# Changes to a minibinder against a bacterial CBS domain-containing protein

The starting design was a 94-residue minibinder that laid its second and third helices against a bacterial CBS domain-containing protein. Nothing was measured in a laboratory: all structures and effects were computed predictions.

Target sequence: MRVLELMHTHVVTVQPEDTLRDAVDKMDLYQVSGLPVVDEEGHLVGVITEHDIIRELLPHPGEAHTEESYRAEWQDLPTRASRVRGMQVKQAMTSNVIAVDENTDVLEAAAIMLQKKVKRLPVTAEGKLVGIISRIDICQAVLEDRL

Starting binder sequence: GQQELLAEALRILRKLDPSIADHIEGWMRRRGPIEDRADIKLLLDVVLFTFAKNAADEYAEYERSGGDPEYLRAAQAFEEAHDLIDEEYRKLFQ

Modelled complex:
């Protein structure tokens, strides 16, 4: 069974130039925790998640070398929040996207999900986003004896 | 106009999927008055997406069930709602 036979084709996306506010509004309204980032031509160029946005708000442990400097960065949260409100998706997104081709075998996609510890994979055809496949979709197909 | 279309879309959504309607209306309350064209378009996009996704999900259950007509009827209701709203949406937002 190929991924294109099991994937969802109704996929909500954002563009790299969208604001982080736009991404959060979409995540909240569509009830998803991450969105594929596609350019004007539909090419998959990244993924933006709630975790990426929160990471921009919080001090990174590697940036603080003492407890004192760590506390000082937390006290500067209003400045960080102001910066995040001005950010575009491309500034916070993950550019190294783990994806599969639409003709990839479903069990190979499942193996990638396990190895990379991801629950979903964007599905592409010649670099363009054409769908999304999730771990639960594969589990359901196996349990229904459709593979 | 566009506000009347949003009101109609939300009314139909509440009949067909009250849980998602509650969620969207909660978001609208936190946002304040929805008067901006961009916000209206966003909410209509969400409702149209929901109708399309729910129709697809119900068609999939229809096939899994071996043709249970309850799933087909639900799928057709979502599809009809989608097409009704989308027709007017295209006139306003092309």
């Amino acid at each position: 069974m190929r991924v294109l036979e099991l994937m969802h084709t109704h996929v909500v996306t954002v563009q790299p130039e969208d604001t982080l506010r736009d991404a959060v509004d979409k995540m909240d309204l569509y009830q998803v925790s991450g969105l594929p980032v596609v350019d004007e031509e539909g090419h998959l160029v990244g993924v933006i998640t709630e975790h990426d946005i929160i990471r921009e708000l919080l001090p990174h442990p590697g940036e603080a070398h003492t407890e004192e400097s760590y506390r000082a960065e937390w006290q500067d949260l209003p400045t960080r929040a102001s910066r995040v409100r001005g950010m575009q998706v491309k500034q916070a997104m993950t550019s190294n996207v783990i994806a599969v081709d639409e003709n990839t075998d479903v069990l190979e996609a499942a193996a990638i999900m396990l190895q990379k510890k991801v629950k979903r994979l964007p599905v592409t055809a010649e670099g363009k986003l054409v769908g999304i496949i999730s771990r639960i979709d594969i589990c359901q197909a196996v349990l229904e004896d459709r593979l | 106009g566009q506000q009347e279309l949003l009101a109609e879309a939300l009314r139909i959504l509440r009949k067909l999927d009250p849980s998602i309607a509650d969620h969207i209306e909660g978001w609208m309350r936190r946002r304040g008055p929805i008067e901006d064209r961009a916000d209206i378009k966003l909410l209509l996009d969400v409702v149209l997406f929901t109708f399309a996704k729910n129709a697809a999900d119900e068609y999939a259950e229809y096939e899994r069930s071996g043709g249970d007509p309850e799933y087909l009827r639900a799928a057709q209701a979502f599809e009809e709602a989608h097409d009704l709203i989308d027709e007017e949406y295209r006139k306003l937002f092309q």

Target Leu29 sat at the centre, surrounded by binder His23 and Trp27 from helix 2 and Leu42, Leu43 and Val46 from helix 3. Beside this largely nonpolar cluster, binder Arg30 and Arg31 formed salt bridges with target Asp28 and Asp25, respectively. Further along helix 3, Phe49 rested against target His10, Val12 and Tyr30, and binder Arg64 paired with target Glu144.

All changes below were made to the binder, each round starting from the best design so far.

## Round 1: p.Pro69Gln

With p.Pro69Gln in helix 4, the modelled interaction got weaker, and proline was kept. Neither residue made steady contact with the target, so the contacts did not explain the loss.

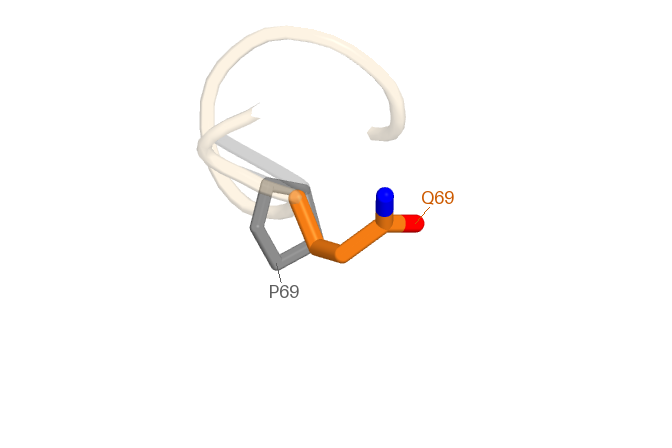
The p.Pro69Gln site has the old side chain in gray and the new in orange, with no target residue (blue in other close-ups) near enough to draw. Each close-up shows one of several predicted models, with close polar atoms joined by dashes; the discussion ignores those that don't recur across predictions.

## Round 2: p.Leu42Ile and p.Leu43Glu

Together, p.Leu42Ile and p.Leu43Glu made the modelled interaction much weaker and were discarded. Both leucines had touched target Leu29, with Leu42 also reaching target Lys26, but the variant could not be placed reliably. Burying a charge beside Leu29 was plausibly costly, although isoleucine's different branching could also have mattered.

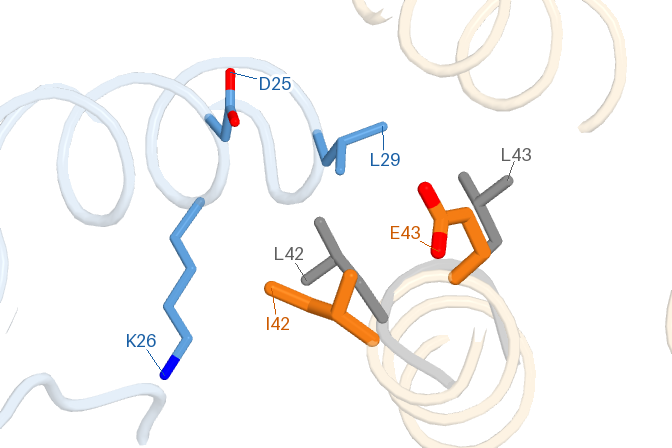
Changes p.Leu42Ile and p.Leu43Glu are overlaid on the earlier pose near target Asp25, Lys26 and Leu29.

## Round 3: p.Arg31Glu and p.Leu42Ala

The pair p.Arg31Glu and p.Leu42Ala weakened the modelled interaction greatly and was dropped. No dependable arrangement emerged. Glutamate may have turned Arg31's attraction to target Asp25 into repulsion, while alanine offered less surface to target Lys26 and Leu29. Any relief from removing a positive charge near target Arg21 was evidently insufficient.

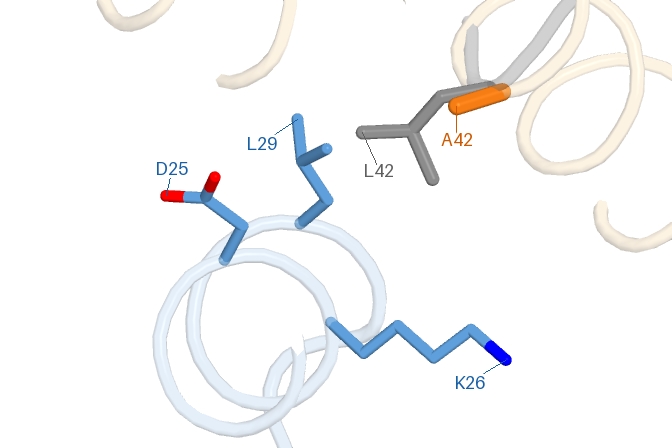
Change p.Leu42Ala is overlaid on the earlier pose beside target Asp25, Lys26 and Leu29.

## Round 4: p.Asp45Phe and p.Phe49Leu

After p.Asp45Phe and p.Phe49Leu, the modelled interaction was far weaker, so neither was kept. On helix 3, Asp45 had only grazed target Tyr30, whereas Phe49 had spanned target His10, Val12 and Tyr30. The new contacts were uncertain. Leucine may have been a poor substitute for the broad ring, or the bulk at position 45 may have crowded the site.

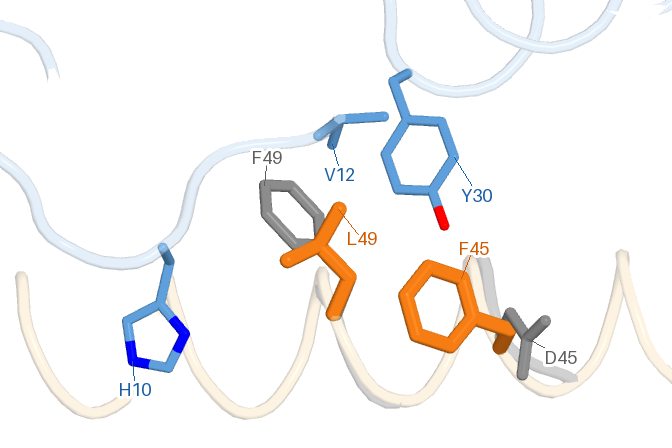
Changes p.Asp45Phe and p.Phe49Leu are overlaid on the earlier pose with target His10, Val12 and Tyr30.

## Round 5: p.Leu43His and p.Asp45Glu

Combining p.Leu43His with p.Asp45Glu gave a much weaker modelled interaction, leaving the starting design in place. The binder's position became unclear. Polar histidine probably suited target Leu29 less than leucine had, but this round could not separate that from lengthening the acid near target Tyr30.

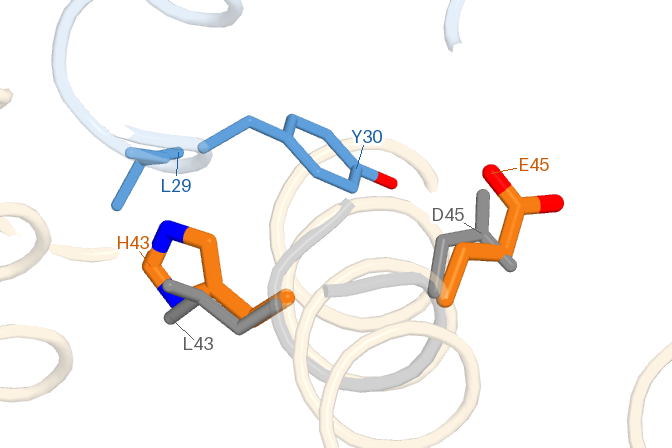
Changes p.Leu43His and p.Asp45Glu are overlaid on the earlier pose beside target Leu29 and Tyr30.

## Round 6: p.His23Lys

With p.His23Lys, the modelled interaction got stronger, making this the best design so far. Histidine had touched target Asp28, Leu29 and Gln31 and hydrogen-bonded to the Asp28 backbone. Lysine stayed against Asp28 and Gln31, and its flexible, positive side chain formed a salt bridge with Asp28, a plausible source of the gain in this setting. Elsewhere, binder Phe49 gained contact with target Val11, while binder Arg64 lost target Glu144.

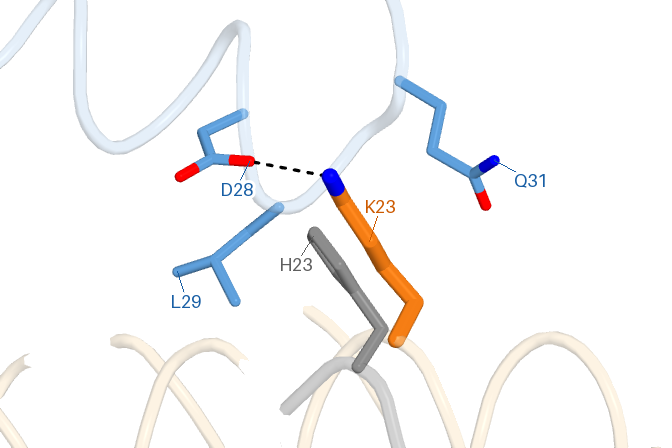
Change p.His23Lys is shown with target Asp28, Leu29 and Gln31.

## Round 7: p.Ala56Tyr

Introducing p.Ala56Tyr sharply weakened the modelled interaction, and alanine stayed. This helix 3 residue had just brushed target His10, and with tyrosine the complex could not be predicted confidently. There may have been too little room for a ring: a light contact need not mean an empty pocket.

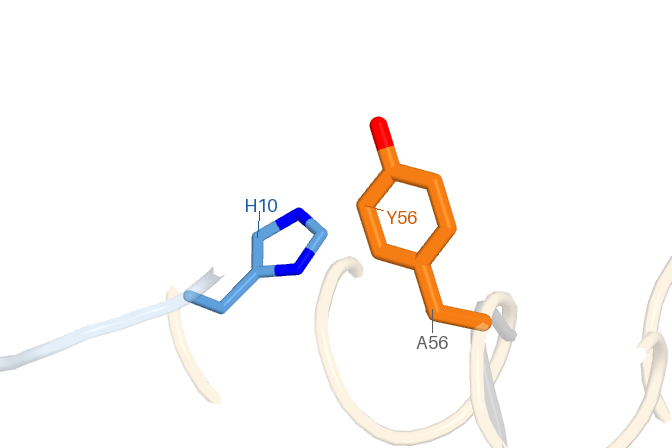
Change p.Ala56Tyr is overlaid on the earlier pose next to target His10.

## Round 8: p.Ile24Tyr and p.Trp27Arg

The changes p.Ile24Tyr and p.Trp27Arg left the modelled interaction far weaker and were set aside. In helix 2, Ile24 had skimmed target Leu29, while Trp27 had covered target Asp25, Asp28 and Leu29. The variant lacked a reliable placement. Arginine might suit the nearby acids, but losing tryptophan's flat surface, adding tyrosine's bulk, or both could have outweighed that.

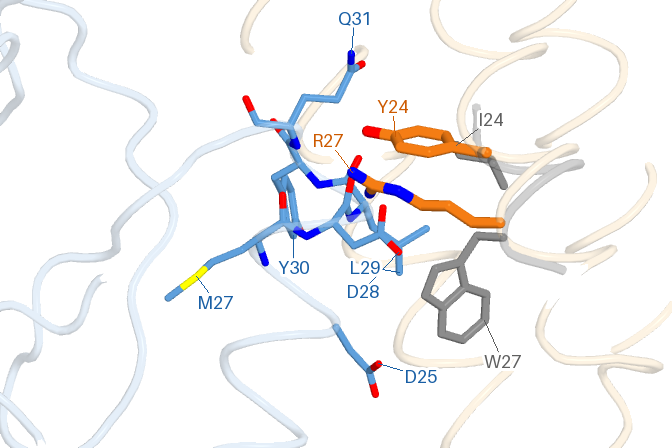
Changes p.Ile24Tyr and p.Trp27Arg are overlaid on the earlier pose around target Asp25, Asp28, Leu29 and their neighbours.

## Round 9: p.Arg30Met and p.Val46Ile

When p.Arg30Met and p.Val46Ile were made, the modelled interaction became much weaker, and both were abandoned. The new geometry was uncertain. Neutral methionine could not replace Arg30's salt bridge to target Asp28, and isoleucine may have overfilled valine's space against target Leu29 and Tyr30.

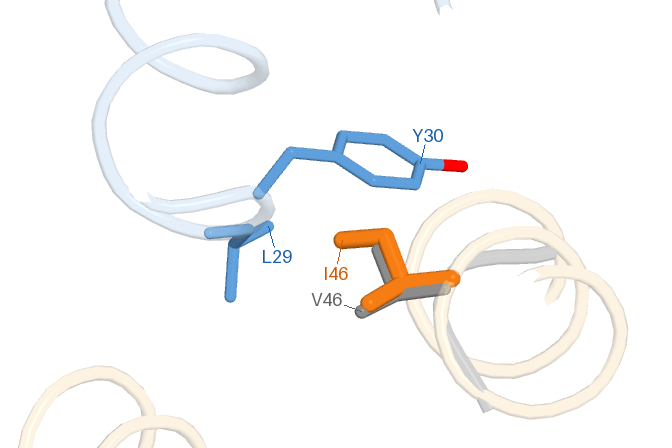
Change p.Val46Ile is overlaid on the earlier pose against target Leu29 and Tyr30.

## Round 10: p.Ile20Thr and p.Ala52Gln

Pairing p.Ile20Thr with p.Ala52Gln weakened the modelled interaction severely, and neither went forward. Ile20 in helix 2 had made only glancing contact with target Gln31, as had Ala52 in helix 3 with target His10. These contacts did little to explain why the variant had no clear placement, though glutamine could have caused crowding and threonine tends to disfavor helices.

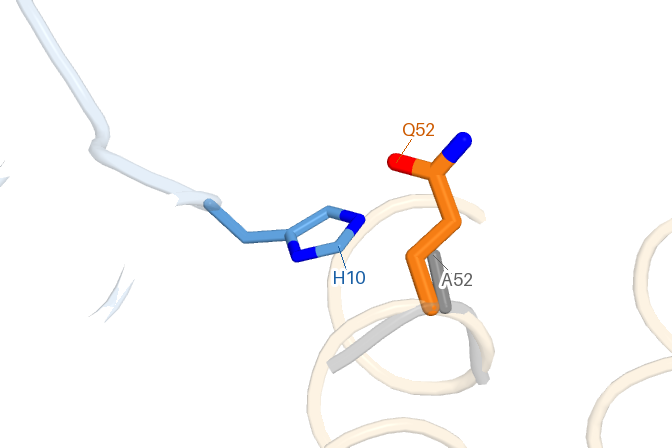
Change p.Ala52Gln is overlaid on the earlier pose near target His10.

## Round 11: p.Trp27His and p.Phe49Leu

With p.Trp27His and p.Phe49Leu, the modelled interaction got far weaker, so the original residues stayed. Smaller side chains replaced both the ring over target Leu29 and the ring against target His10, Val11, Val12 and Tyr30, and no trustworthy complex resulted. Lost aromatic surface was a likely cause, but, as in round 4, p.Phe49Leu was not tested alone.

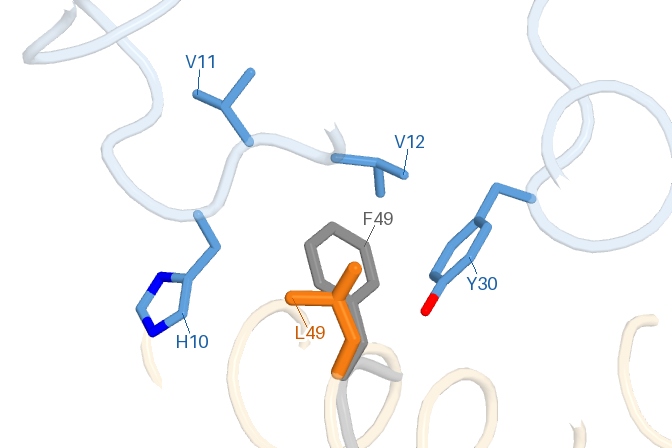
Change p.Phe49Leu is overlaid on the earlier pose with target His10, Val11, Val12 and Tyr30.

## Round 12: p.Leu43Asn

On its own, p.Leu43Asn made the modelled interaction much weaker and was rejected. A polar amide of similar size replaced the leucine against target Leu29, and the binder no longer docked convincingly. Along with the glutamate and histidine variants, this suggested that position 43 needed a nonpolar side chain, for the interface or for the binder's own fold.

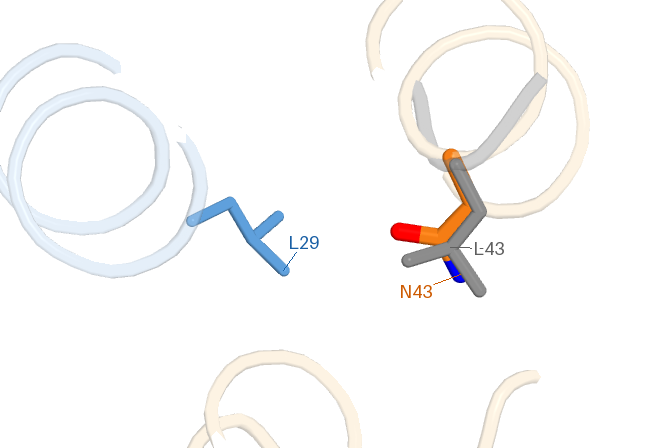
Change p.Leu43Asn is overlaid on the earlier pose beside target Leu29.

## Round 13: p.Ile20Lys and p.Glu61Leu

Together, p.Ile20Lys and p.Glu61Leu strengthened the modelled interaction, and both joined Lys23 in the best design so far. Where isoleucine had hardly reached target Gln31, the longer lysine hydrogen-bonded to it and to the backbone of target Leu29. Position 61, in helix 3, had no steady target contact before or after.

Binder Arg64 also regained its salt bridge to target Glu144, while a backbone hydrogen bond between binder Asp45 and target Tyr30 disappeared. Lys20's new bonds offered the most direct explanation, but neither change was isolated.

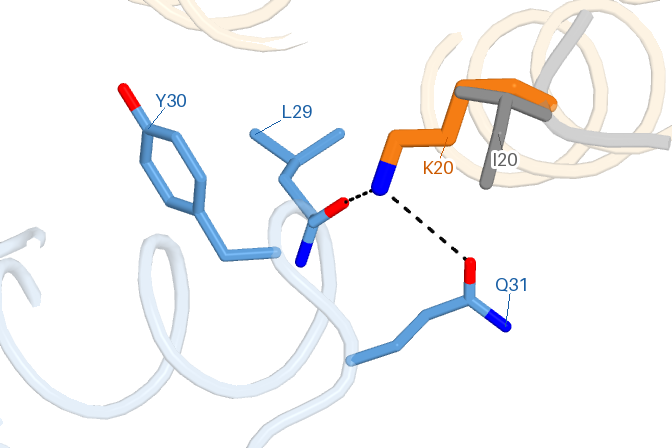
Change p.Ile20Lys is shown with target Leu29, Tyr30 and Gln31.

## Round 14: p.Lys23His

The reversal p.Lys23His made the modelled interaction stronger and was carried forward. Histidine gave up lysine's salt bridge but hydrogen-bonded to both the backbone and side chain of target Asp28, and lay against target Leu29 and Gln31.

Round 6 had favored the opposite swap, so the preference appeared to depend on the surrounding sequence. Perhaps, with Lys20 one helical turn away, another positive charge was less useful than a hydrogen-bonding ring.

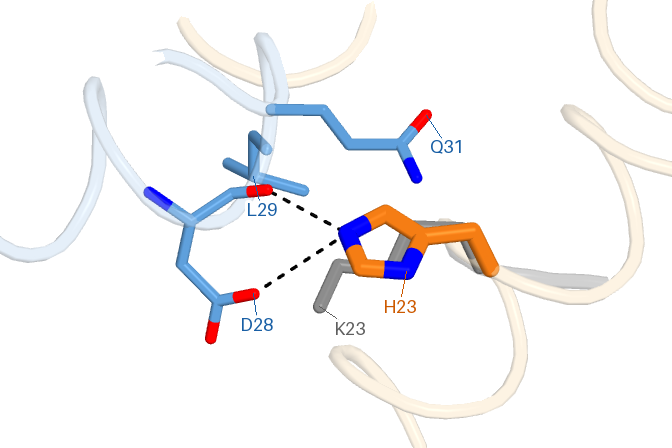
Change p.Lys23His is shown beside target Asp28, Leu29 and Gln31.

## Round 15: p.Ile24Leu

After p.Ile24Leu, the modelled interaction was essentially unchanged, and isoleucine was retained. Leucine settled against target Leu29, which isoleucine had only skimmed, but the closer contact brought no clear predicted benefit.

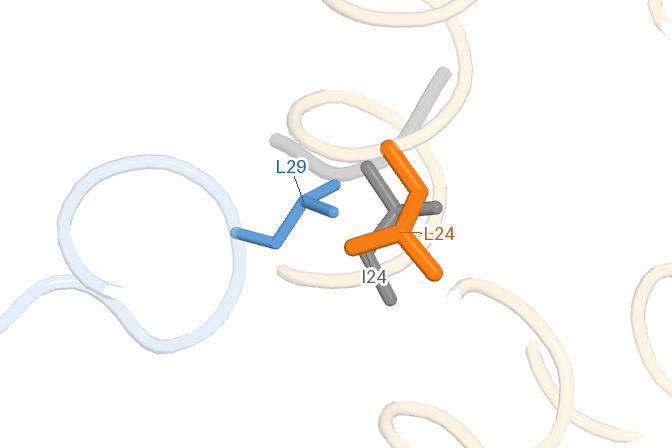
Change p.Ile24Leu is shown next to target Leu29.

## Round 16: p.Ala52Pro

The change p.Ala52Pro weakened the modelled interaction and was not kept. The faint contact with target His10 vanished, and binder His23, Phe49 and Arg64 lost their packing against target Leu29, Val11 and Arg146, respectively. Proline cannot donate a helical backbone hydrogen bond, so distortion of helix 3 could explain such scattered losses.

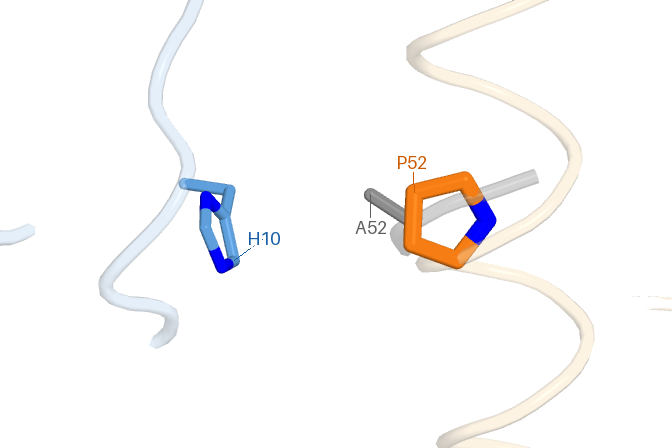
Change p.Ala52Pro is shown with target His10.

## Round 17: p.Asp45Glu

With p.Asp45Glu, the modelled interaction stayed about the same, so aspartate remained. Either acid only grazed target Tyr30. This pointed to p.Leu43His as the likelier cause of the loss in round 5, although the surrounding sequence had since changed.

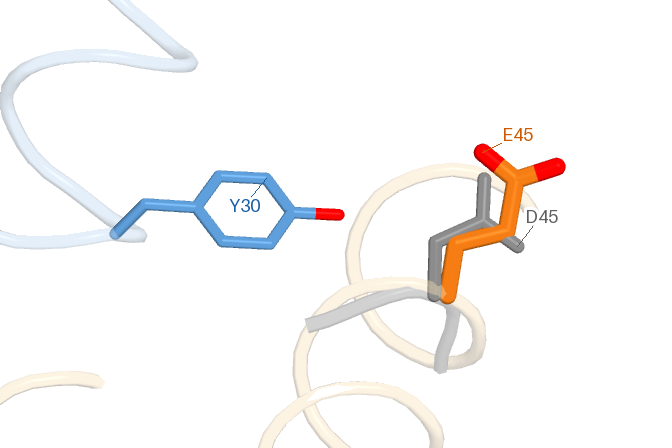
Change p.Asp45Glu is shown near target Tyr30.

## The final design

The best design overall came from round 14. It differed from the start only by p.Ile20Lys and p.Glu61Leu, yet its modelled interaction was far stronger, and its interface was predicted with confidence.

Final binder sequence: GQQELLAEALRILRKLDPSKADHIEGWMRRRGPIEDRADIKLLLDVVLFTFAKNAADEYALYERSGGDPEYLRAAQAFEEAHDLIDEEYRKLFQ

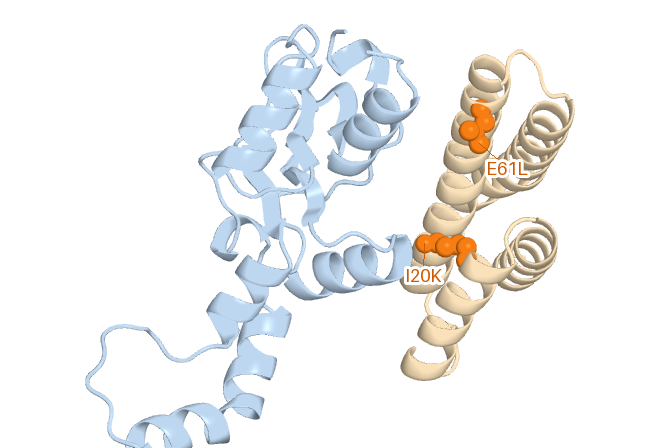
The whole final complex has the target in pale blue and the binder in pale orange, with the p.Ile20Lys and p.Glu61Leu side chains as orange spheres.

## What this target wants from a binder

The predictions favored a nonpolar cradle for target Leu29, built from binder Trp27, Leu42, Leu43 and Val46, with aromatic Phe49 against target His10, Val11 and Tyr30. The evidence was clearest for Leu43, since the others were changed only in pairs.

Around that centre, they favored hydrogen-bonding side chains: binder Lys20 for target Gln31 and the Leu29 backbone, and, once Lys20 and Leu61 were present, binder His23 for target Asp28. Positive binder residues Arg30, Arg31 and Arg64 complemented target Asp28, Asp25 and Glu144, respectively.

The predictions disfavored a polar residue at binder position 43, proline at 52 and a bulky ring at 56. Less directly, they argued against shrinking the aromatic residues at 27 and 49 or removing the positive charges at 30 and 31.